# Side-chain swaps in a minibinder for a yeast Nudix hydrolase domain

The target is a Nudix hydrolase domain-containing protein from Saccharomycetales.

Target sequence: MTSEPRLKYTLGFIYCKENNKVLLLNRTKAPWMGKWNGVGGKLEPLETPLECIQRETLEETGLSISNYQGRGVLTWDVTNGDSTEIGGLYLFTAEVTLEQYHEYKTPLIFSREGILDWKDWAWAIHEDNLGIVDNIKLLFKSLLSSKEDDLYTVKYVDHSLVSWVHFPGRNLKYPF

Starting binder: SDDEKESIADLLGEFMMDNAVQVMARLAAASSGSSGGSLSALMRQFEREFDEYLDEKRAEARR

This is the structural model for those sequences.
Amino acid sequence: MTSEPRLKYTLGFIYCKENNKVLLLNRTKAPWMGKWNGVGGKLEPLETPLECIQRETLEETGLSISNYQGRGVLTWDVTNGDSTEIGGLYLFTAEVTLEQYHEYKTPLIFSREGILDWKDWAWAIHEDNLGIVDNIKLLFKSLLSSKEDDLYTVKYVDHSLVSWVHFPGRNLKYPF
Amino acid sequence: SDDEKESIADLLGEFMMDNAVQVMARLAAASSGSSGGSLSALMRQFEREFDEYLDEKRAEARR
């Protein structure tokens, strides 16, 4: 029997619900400097998605997070001519307490890759890119209601994006 | 391995991971019933950003 297909990446968001803060990483070097992101990276061989996001979190933030929740997958279906490839990532969130929030002082440079900071997802944070803050609010509203069987999918055909869709309950191929 | 160049799917994955907040936020906006024009603008912006990313990767490979 062939093994179950696996996606290549994990992506996680650590948040404090009590004050609407999310821990984000901003890379300080070109060319994509100035973008705030979650934690995560590539799965290692034989690693489960949960093991991967916990390892990446420890490497990127120094935090040992044991309570990640699976929030579905994001896939990209890429067609060039007759060839189709599928990539994707496993989505996670983890709640921390207000005490844990206060103990993790930010802004912080933990790794050489960038700056960690607690950002408010419920209110606008203006960074010269209009609409980003509203998008963060919409993101977290959607993500915190997502389950392991949620599917987010992007279709890319011959250098064009042709669809961007969220399908609750449709992640049938990529168990956590 | 017979990977002479990274595939578009692999490069898109790297780009997605580098821009995950923006990507996920656009997906959330599209799911909220955005008009076709608004969705089209978001998708075109993503395409331009990814095209720039591809150009940077090609320039790095030539150095």

Every structure and every change in binding described here is a computed prediction, not a measurement.

1. The M17S+A30Y+M43I variant is predicted to bind far less tightly than the starting binder, our baseline, and has no reliable bound structure. In the baseline, binder M17 in helix 1 rests against target Y9, G40 and L89, while M43 in helix 3 lies along the target strand from L161 to W164. A30 only grazes target W164. Serine gives up most of methionine's nonpolar surface, isoleucine branches near the backbone and tyrosine needs room, so any of the three could be responsible.

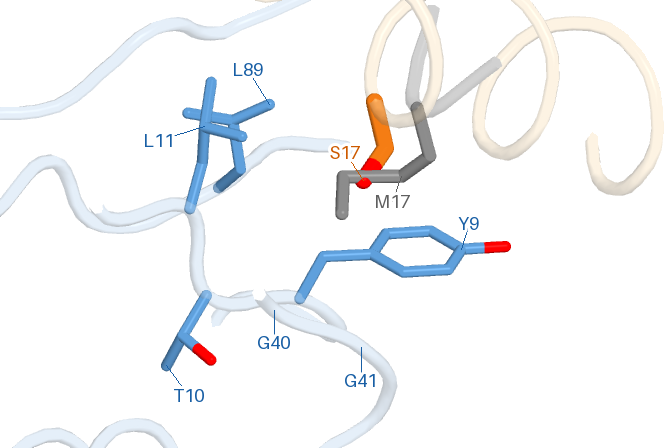
M17S, laid onto the baseline pose near target Y9, G40 and L89, with the old side chain gray, the new one orange and target residues blue. In every panel, a dashed line is a polar contact in that particular model; the description keeps to bonds found in a majority of the models.

2. After E47K+E52K, the model suggests the binder holds more loosely. Binder E47 in helix 3 sits against target S160 and L161 and hydrogen-bonds to the L161 backbone. K47 loses that bond and merely brushes target H159 and S160. Position 52 makes no lasting contact either way. The likely cause is that lysine cannot replace glutamate as a hydrogen-bond acceptor, though the overall shift in charge may also matter.

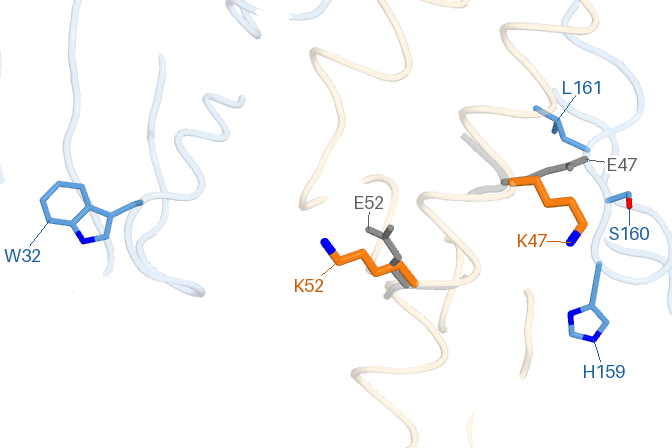
E47K+E52K, with target W32, H159, S160 and L161.

3. Calculations indicate that M43R+Y53F is roughly neutral for complex formation, and the baseline stays. Binder R43 keeps target L161 but lets go of V162, S163 and W164, and F53 lacks the contact Y53 makes with target W32. Arginine's long, unbranched stem may be an adequate stand-in for methionine. The lost contacts appear dispensable, at least in this combination.

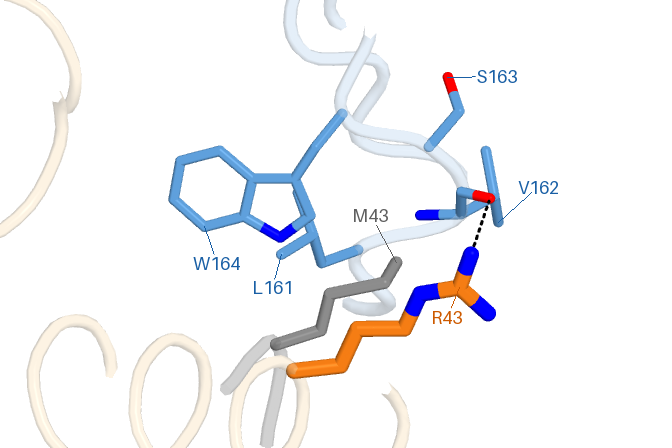
M43R beside target L161, V162, S163 and W164.

4. With D10K+V23L+F46L, predicted binding is sharply down, and the model cannot place the binder with confidence. In the baseline, binder D10 in helix 1 forms a salt bridge with target K8, so a lysine here would set two positive charges side by side. Binder V23 in helix 2 and F46 in helix 3 both meet target W164, and F46 also covers L161. Charge repulsion and the loss of a broad aromatic ring are both plausible causes.

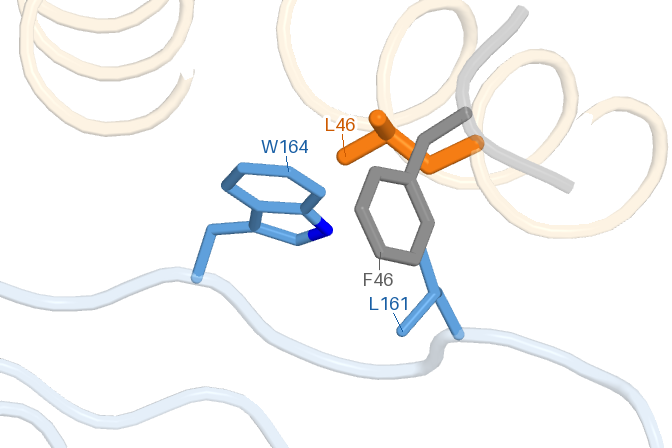
F46L, laid onto the baseline pose beside target L161 and W164.

5. L39V+E52V+E56V is a predicted loss for binding. All three swaps are in helix 3, where binder L39 has only a faint contact with target W164 and neither glutamate steadily reaches the target. None of the valines does either, so the contacts explain little. Valine is a poor helix former, and adding three may unsettle the helix itself.

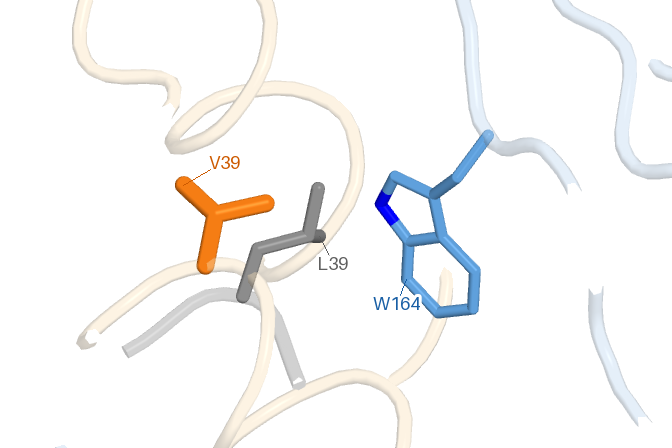
L39V near target W164.

6. The computed effect of L12M+L27M is improved binding, and this candidate becomes the baseline. In helix 1, binder M12 keeps leucine's contacts with target W76 and Y156 and adds V78, while nearby binder I8 picks up target N80. In helix 2, M27 meets target Y152 and W164 just as L27 does. Methionine is longer and more flexible than leucine, which may help it settle against these aromatic surfaces. The new contacts are in helix 1, but neither swap is tested alone.

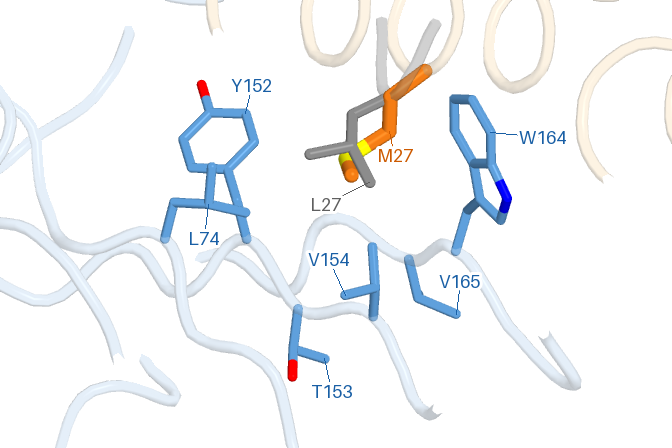
L27M among target L74, Y152, V154 and W164.

7. The S7M+F50Y+Y53E variant is expected to bind much less tightly than the new baseline, and it yields no dependable complex. Binder S7, in the loop before helix 1, hydrogen-bonds to target E85, a role methionine's side chain cannot fill. Binder F50 in helix 3 leans on target Y156, where an added hydroxyl may be hard to accommodate. Y53 has no steady contact in this baseline. The effects cannot be separated.

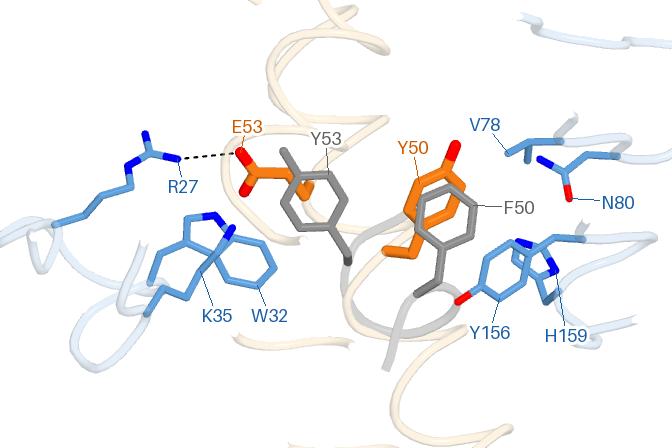
F50Y+Y53E, with target residues including W32, K35 and Y156.

8. After V21F+R26E, the model suggests binding is much as before, so neither helix 2 swap is kept. Binder V21 touches target F13, N37 and I125. F21 trades I125 for L24, I136, L139 and F140 and adds a backbone hydrogen bond to N37. Meanwhile, binder R26 gives up its salt bridge to target D134, and E26 only skims N135 and W164. Elsewhere, binder A28 gains a contact while M12, N19 and Q22 lose some. Extra nonpolar burial may be offsetting these losses.

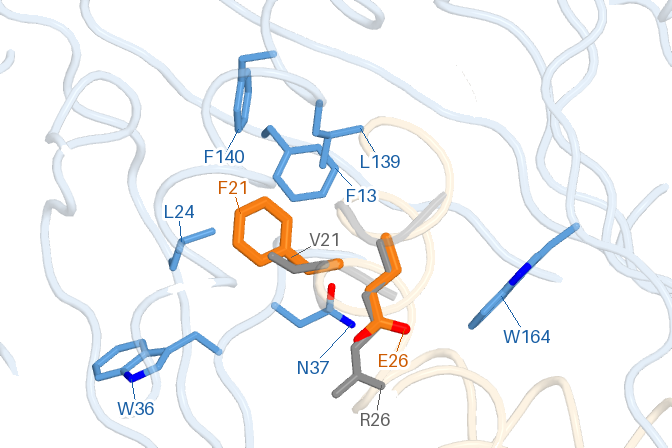
V21F+R26E, with target F13, L24, N37, L139, F140 and W164.

9. Calculations indicate that N19Q+V23M+F46S strongly disfavors complex formation, leaving the binder's position uncertain. Binder N19, in the loop between helices 1 and 2, hydrogen-bonds to target K35 and, through a backbone bond, to N37. Glutamine's extra length could upset that geometry. V23 now only grazes target W164, but serine at 46 removes the ring that covers target L161 and W164, which makes it another likely contributor.

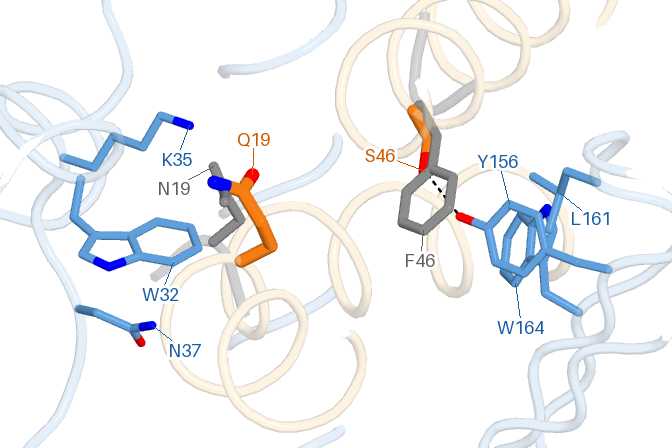
N19Q+F46S, with target K35, N37, L161 and W164.

10. With G13L+V23I, predicted binding falls steeply, and no trustworthy bound structure emerges. Binder G13 in helix 1 lies close to target Y9 and W76 while hardly touching them. A glycine in such a spot may be there because little else fits, so leucine could push the helix away. V23I is a milder change beside target W164, though it cannot be ruled out.

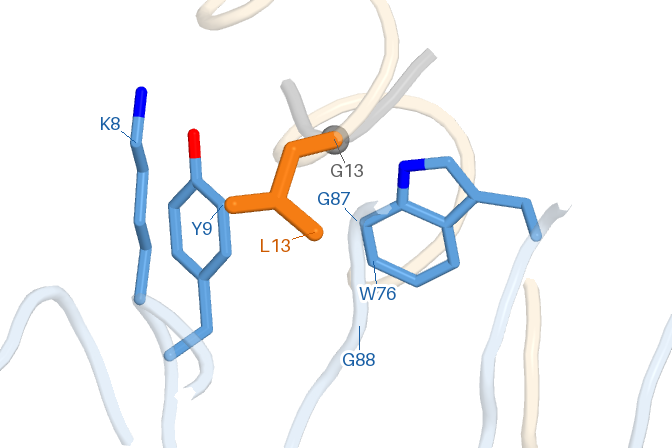
G13L, laid onto the baseline pose near target K8, Y9, W76 and G87.

11. D18H+Q22V is a large predicted loss, with no well-defined complex. At the end of helix 1, binder D18 hydrogen-bonds to target W32 and has a backbone bond to N37. In helix 2, binder Q22 touches target H126 and hydrogen-bonds to D134. Histidine changes both shape and charge, and valine has no polar side-chain group, so this pair may disrupt the polar contacts around the turn.

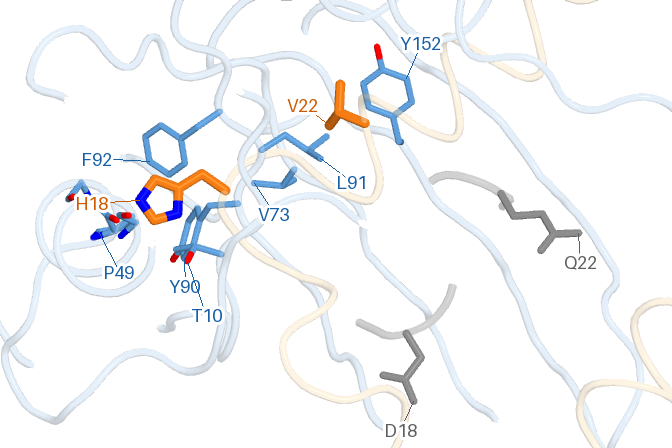
D18H+Q22V, laid onto the baseline pose, with target residues including T10, Y90, L91 and F92.

12. The computed effect of D10N+E14A+M43V is greatly reduced binding, and the model settles on no reliable arrangement. Asparagine removes the charge that binder D10 pairs with target K8, while E14 has only marginal contacts with target Y9 and K42. Valine shortens binder M43 beside the target's L161 to W164 strand. Since arginine is tolerated at 43 and both isoleucine and valine appear in large losses, branching near the backbone may suit it poorly, though other swaps are always present.

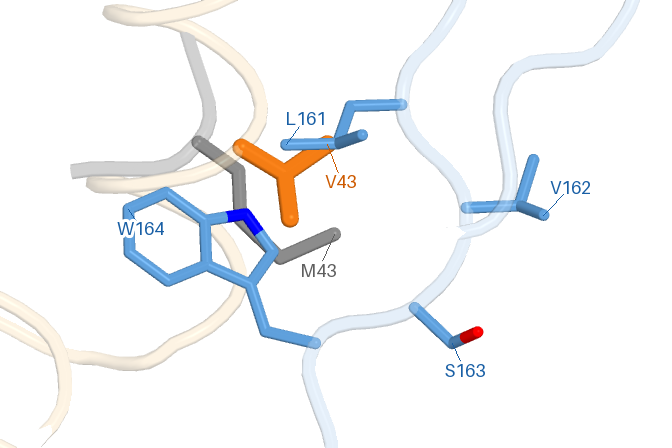
M43V, laid onto the baseline pose along target L161, V162, S163 and W164.

13. The E14H+A20L+F46W variant is predicted to bind far less tightly than the baseline. Binder A20, at the start of helix 2, lightly touches target L11 and N37, whereas L20 reaches L11, L74 and L89. W46 retains target L161 and W164, and H14 remains peripheral. Binder N19, Q22 and M24 lose target K35, H126 and L91, respectively. These contacts do not clearly explain so large a drop, but the bulkier side chains may keep the binder from seating properly.

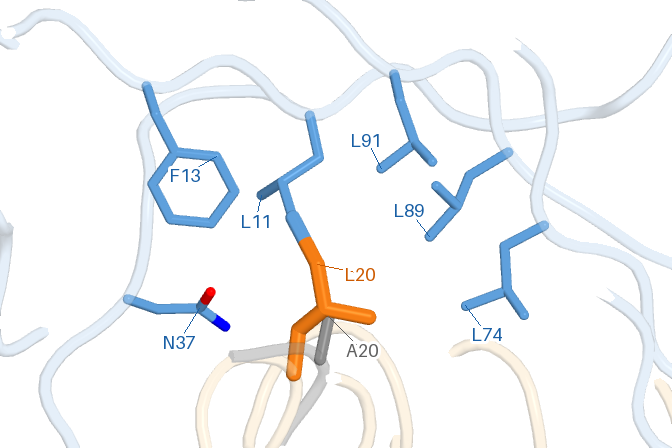
A20L among target L11, F13, N37, L74, L89 and L91.

14. After A20P+F46L+F50Y, the model suggests much looser binding and offers no credible bound structure. Proline constrains the binder's backbone and removes its amide hydrogen right beside target N37. The other swaps alter the helix 3 rings that meet target L161, W164 and Y156. Both have appeared in earlier large losses, which hints that these phenylalanines matter without isolating either.

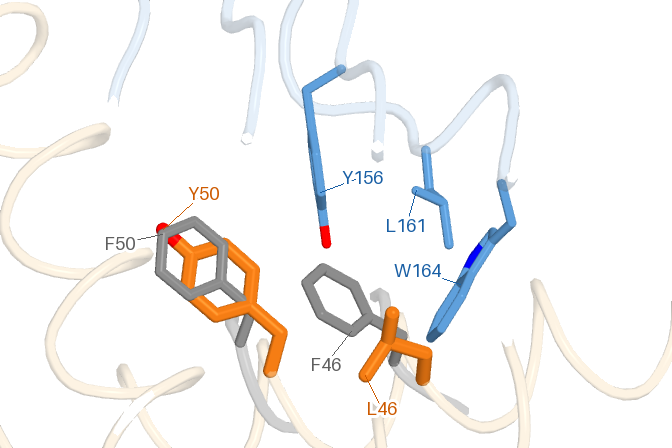
F46L+F50Y, with target Y156, L161 and W164.

15. Calculations indicate that L42M+E60Q is about neutral for complex formation, and the baseline is unchanged. In helix 3, binder position 42 trades contact with target I132 for a light touch on W164, and position 60 loses its faint contact with target P31. Binder N19 and Q22 also slip away from target K35 and H126. These contacts seem to contribute little, so losing those last two probably does not account for candidate 13.

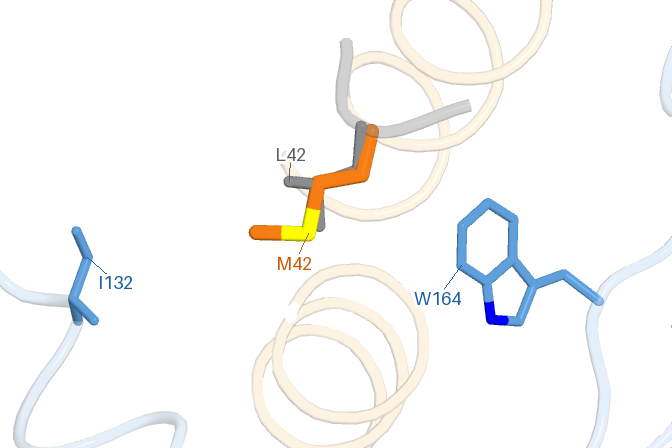
L42M near target I132 and W164.

16. With A9S+A20S+V21G, predicted binding is up, and this candidate becomes the baseline. Binder S9 keeps alanine's contacts with target V78 and E85 and its backbone bond to W76, and adds a side-chain hydrogen bond to W76. Binder S20 sits against target L11 and hydrogen-bonds to N37 and the G38 backbone. G21 gives up valine's nonpolar contacts and just brushes target W36 and N37. Nearby, binder M16 gains target W164, M27 gains L91, and M24 shifts from L91 and Y152 to F13. Small hydroxyl groups seem to supply hydrogen bonds without crowding, and glycine may let helix 2 reseat, but no swap can be credited alone.

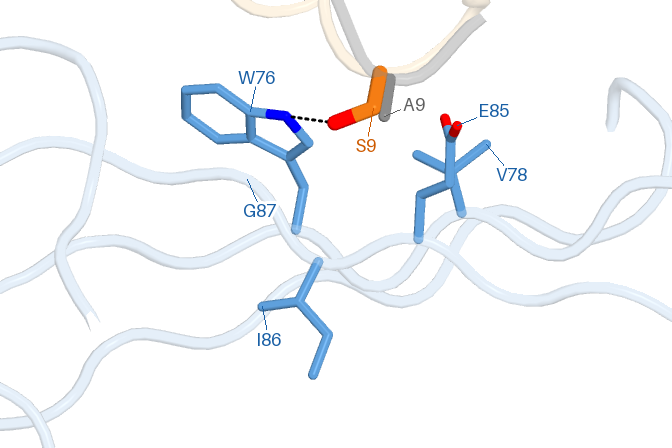
A9S beside target W76, V78, E85, I86 and G87.

The best design overall is candidate 16, which carries A9S+L12M+A20S+V21G+L27M. It is predicted to bind more tightly than the start, and its interface is modelled with confidence.

Final binder: SDDEKESISDLMGEFMMDNSGQVMARMAAASSGSSGGSLSALMRQFEREFDEYLDEKRAEARR

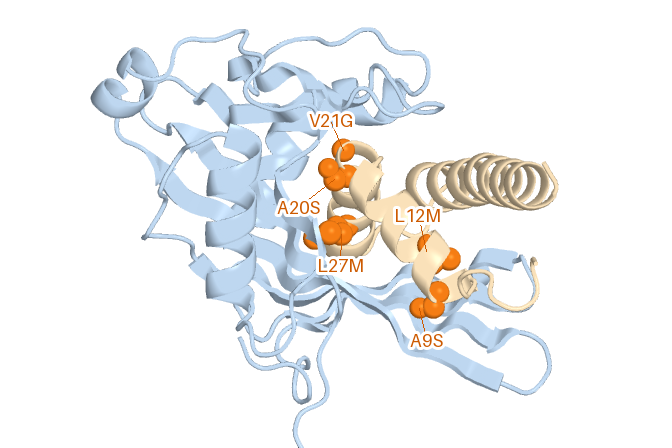
The final complex, with the target pale blue, the binder pale orange and the side chains that differ from the start as orange spheres.

The predictions favor a broad nonpolar face held in place by close-fitting polar contacts. Binder I8, M12 and M16 cover the target surface around W76, V78 and Y156, M17 meets target Y9 and L11, and M24 and M27 reach target F13, L143, L91 and Y152. Flexible methionines appear to suit these surfaces. In helix 3, the predictions favor phenylalanine at 46 and 50, facing target L161, W164 and Y156, and a long, unbranched side chain at 43.

On the polar side, they favor an acid at binder position 10 for target K8, glutamate at 47 for the target L161 backbone, and serines at 7, 9 and 20 for target E85, W76 and N37. The binder's D18 and N19 also bond to target N37 and look worth keeping. Position 21 seems permissive, with phenylalanine in a neutral candidate and glycine in an improved one.

The predictions argue against bulk at binder positions 13 and 20, proline at 20, lysine at 10 or 47, shrinking M17, replacing F46 and loading helix 3 with valines. Since every candidate combines swaps, each of these preferences is an inference.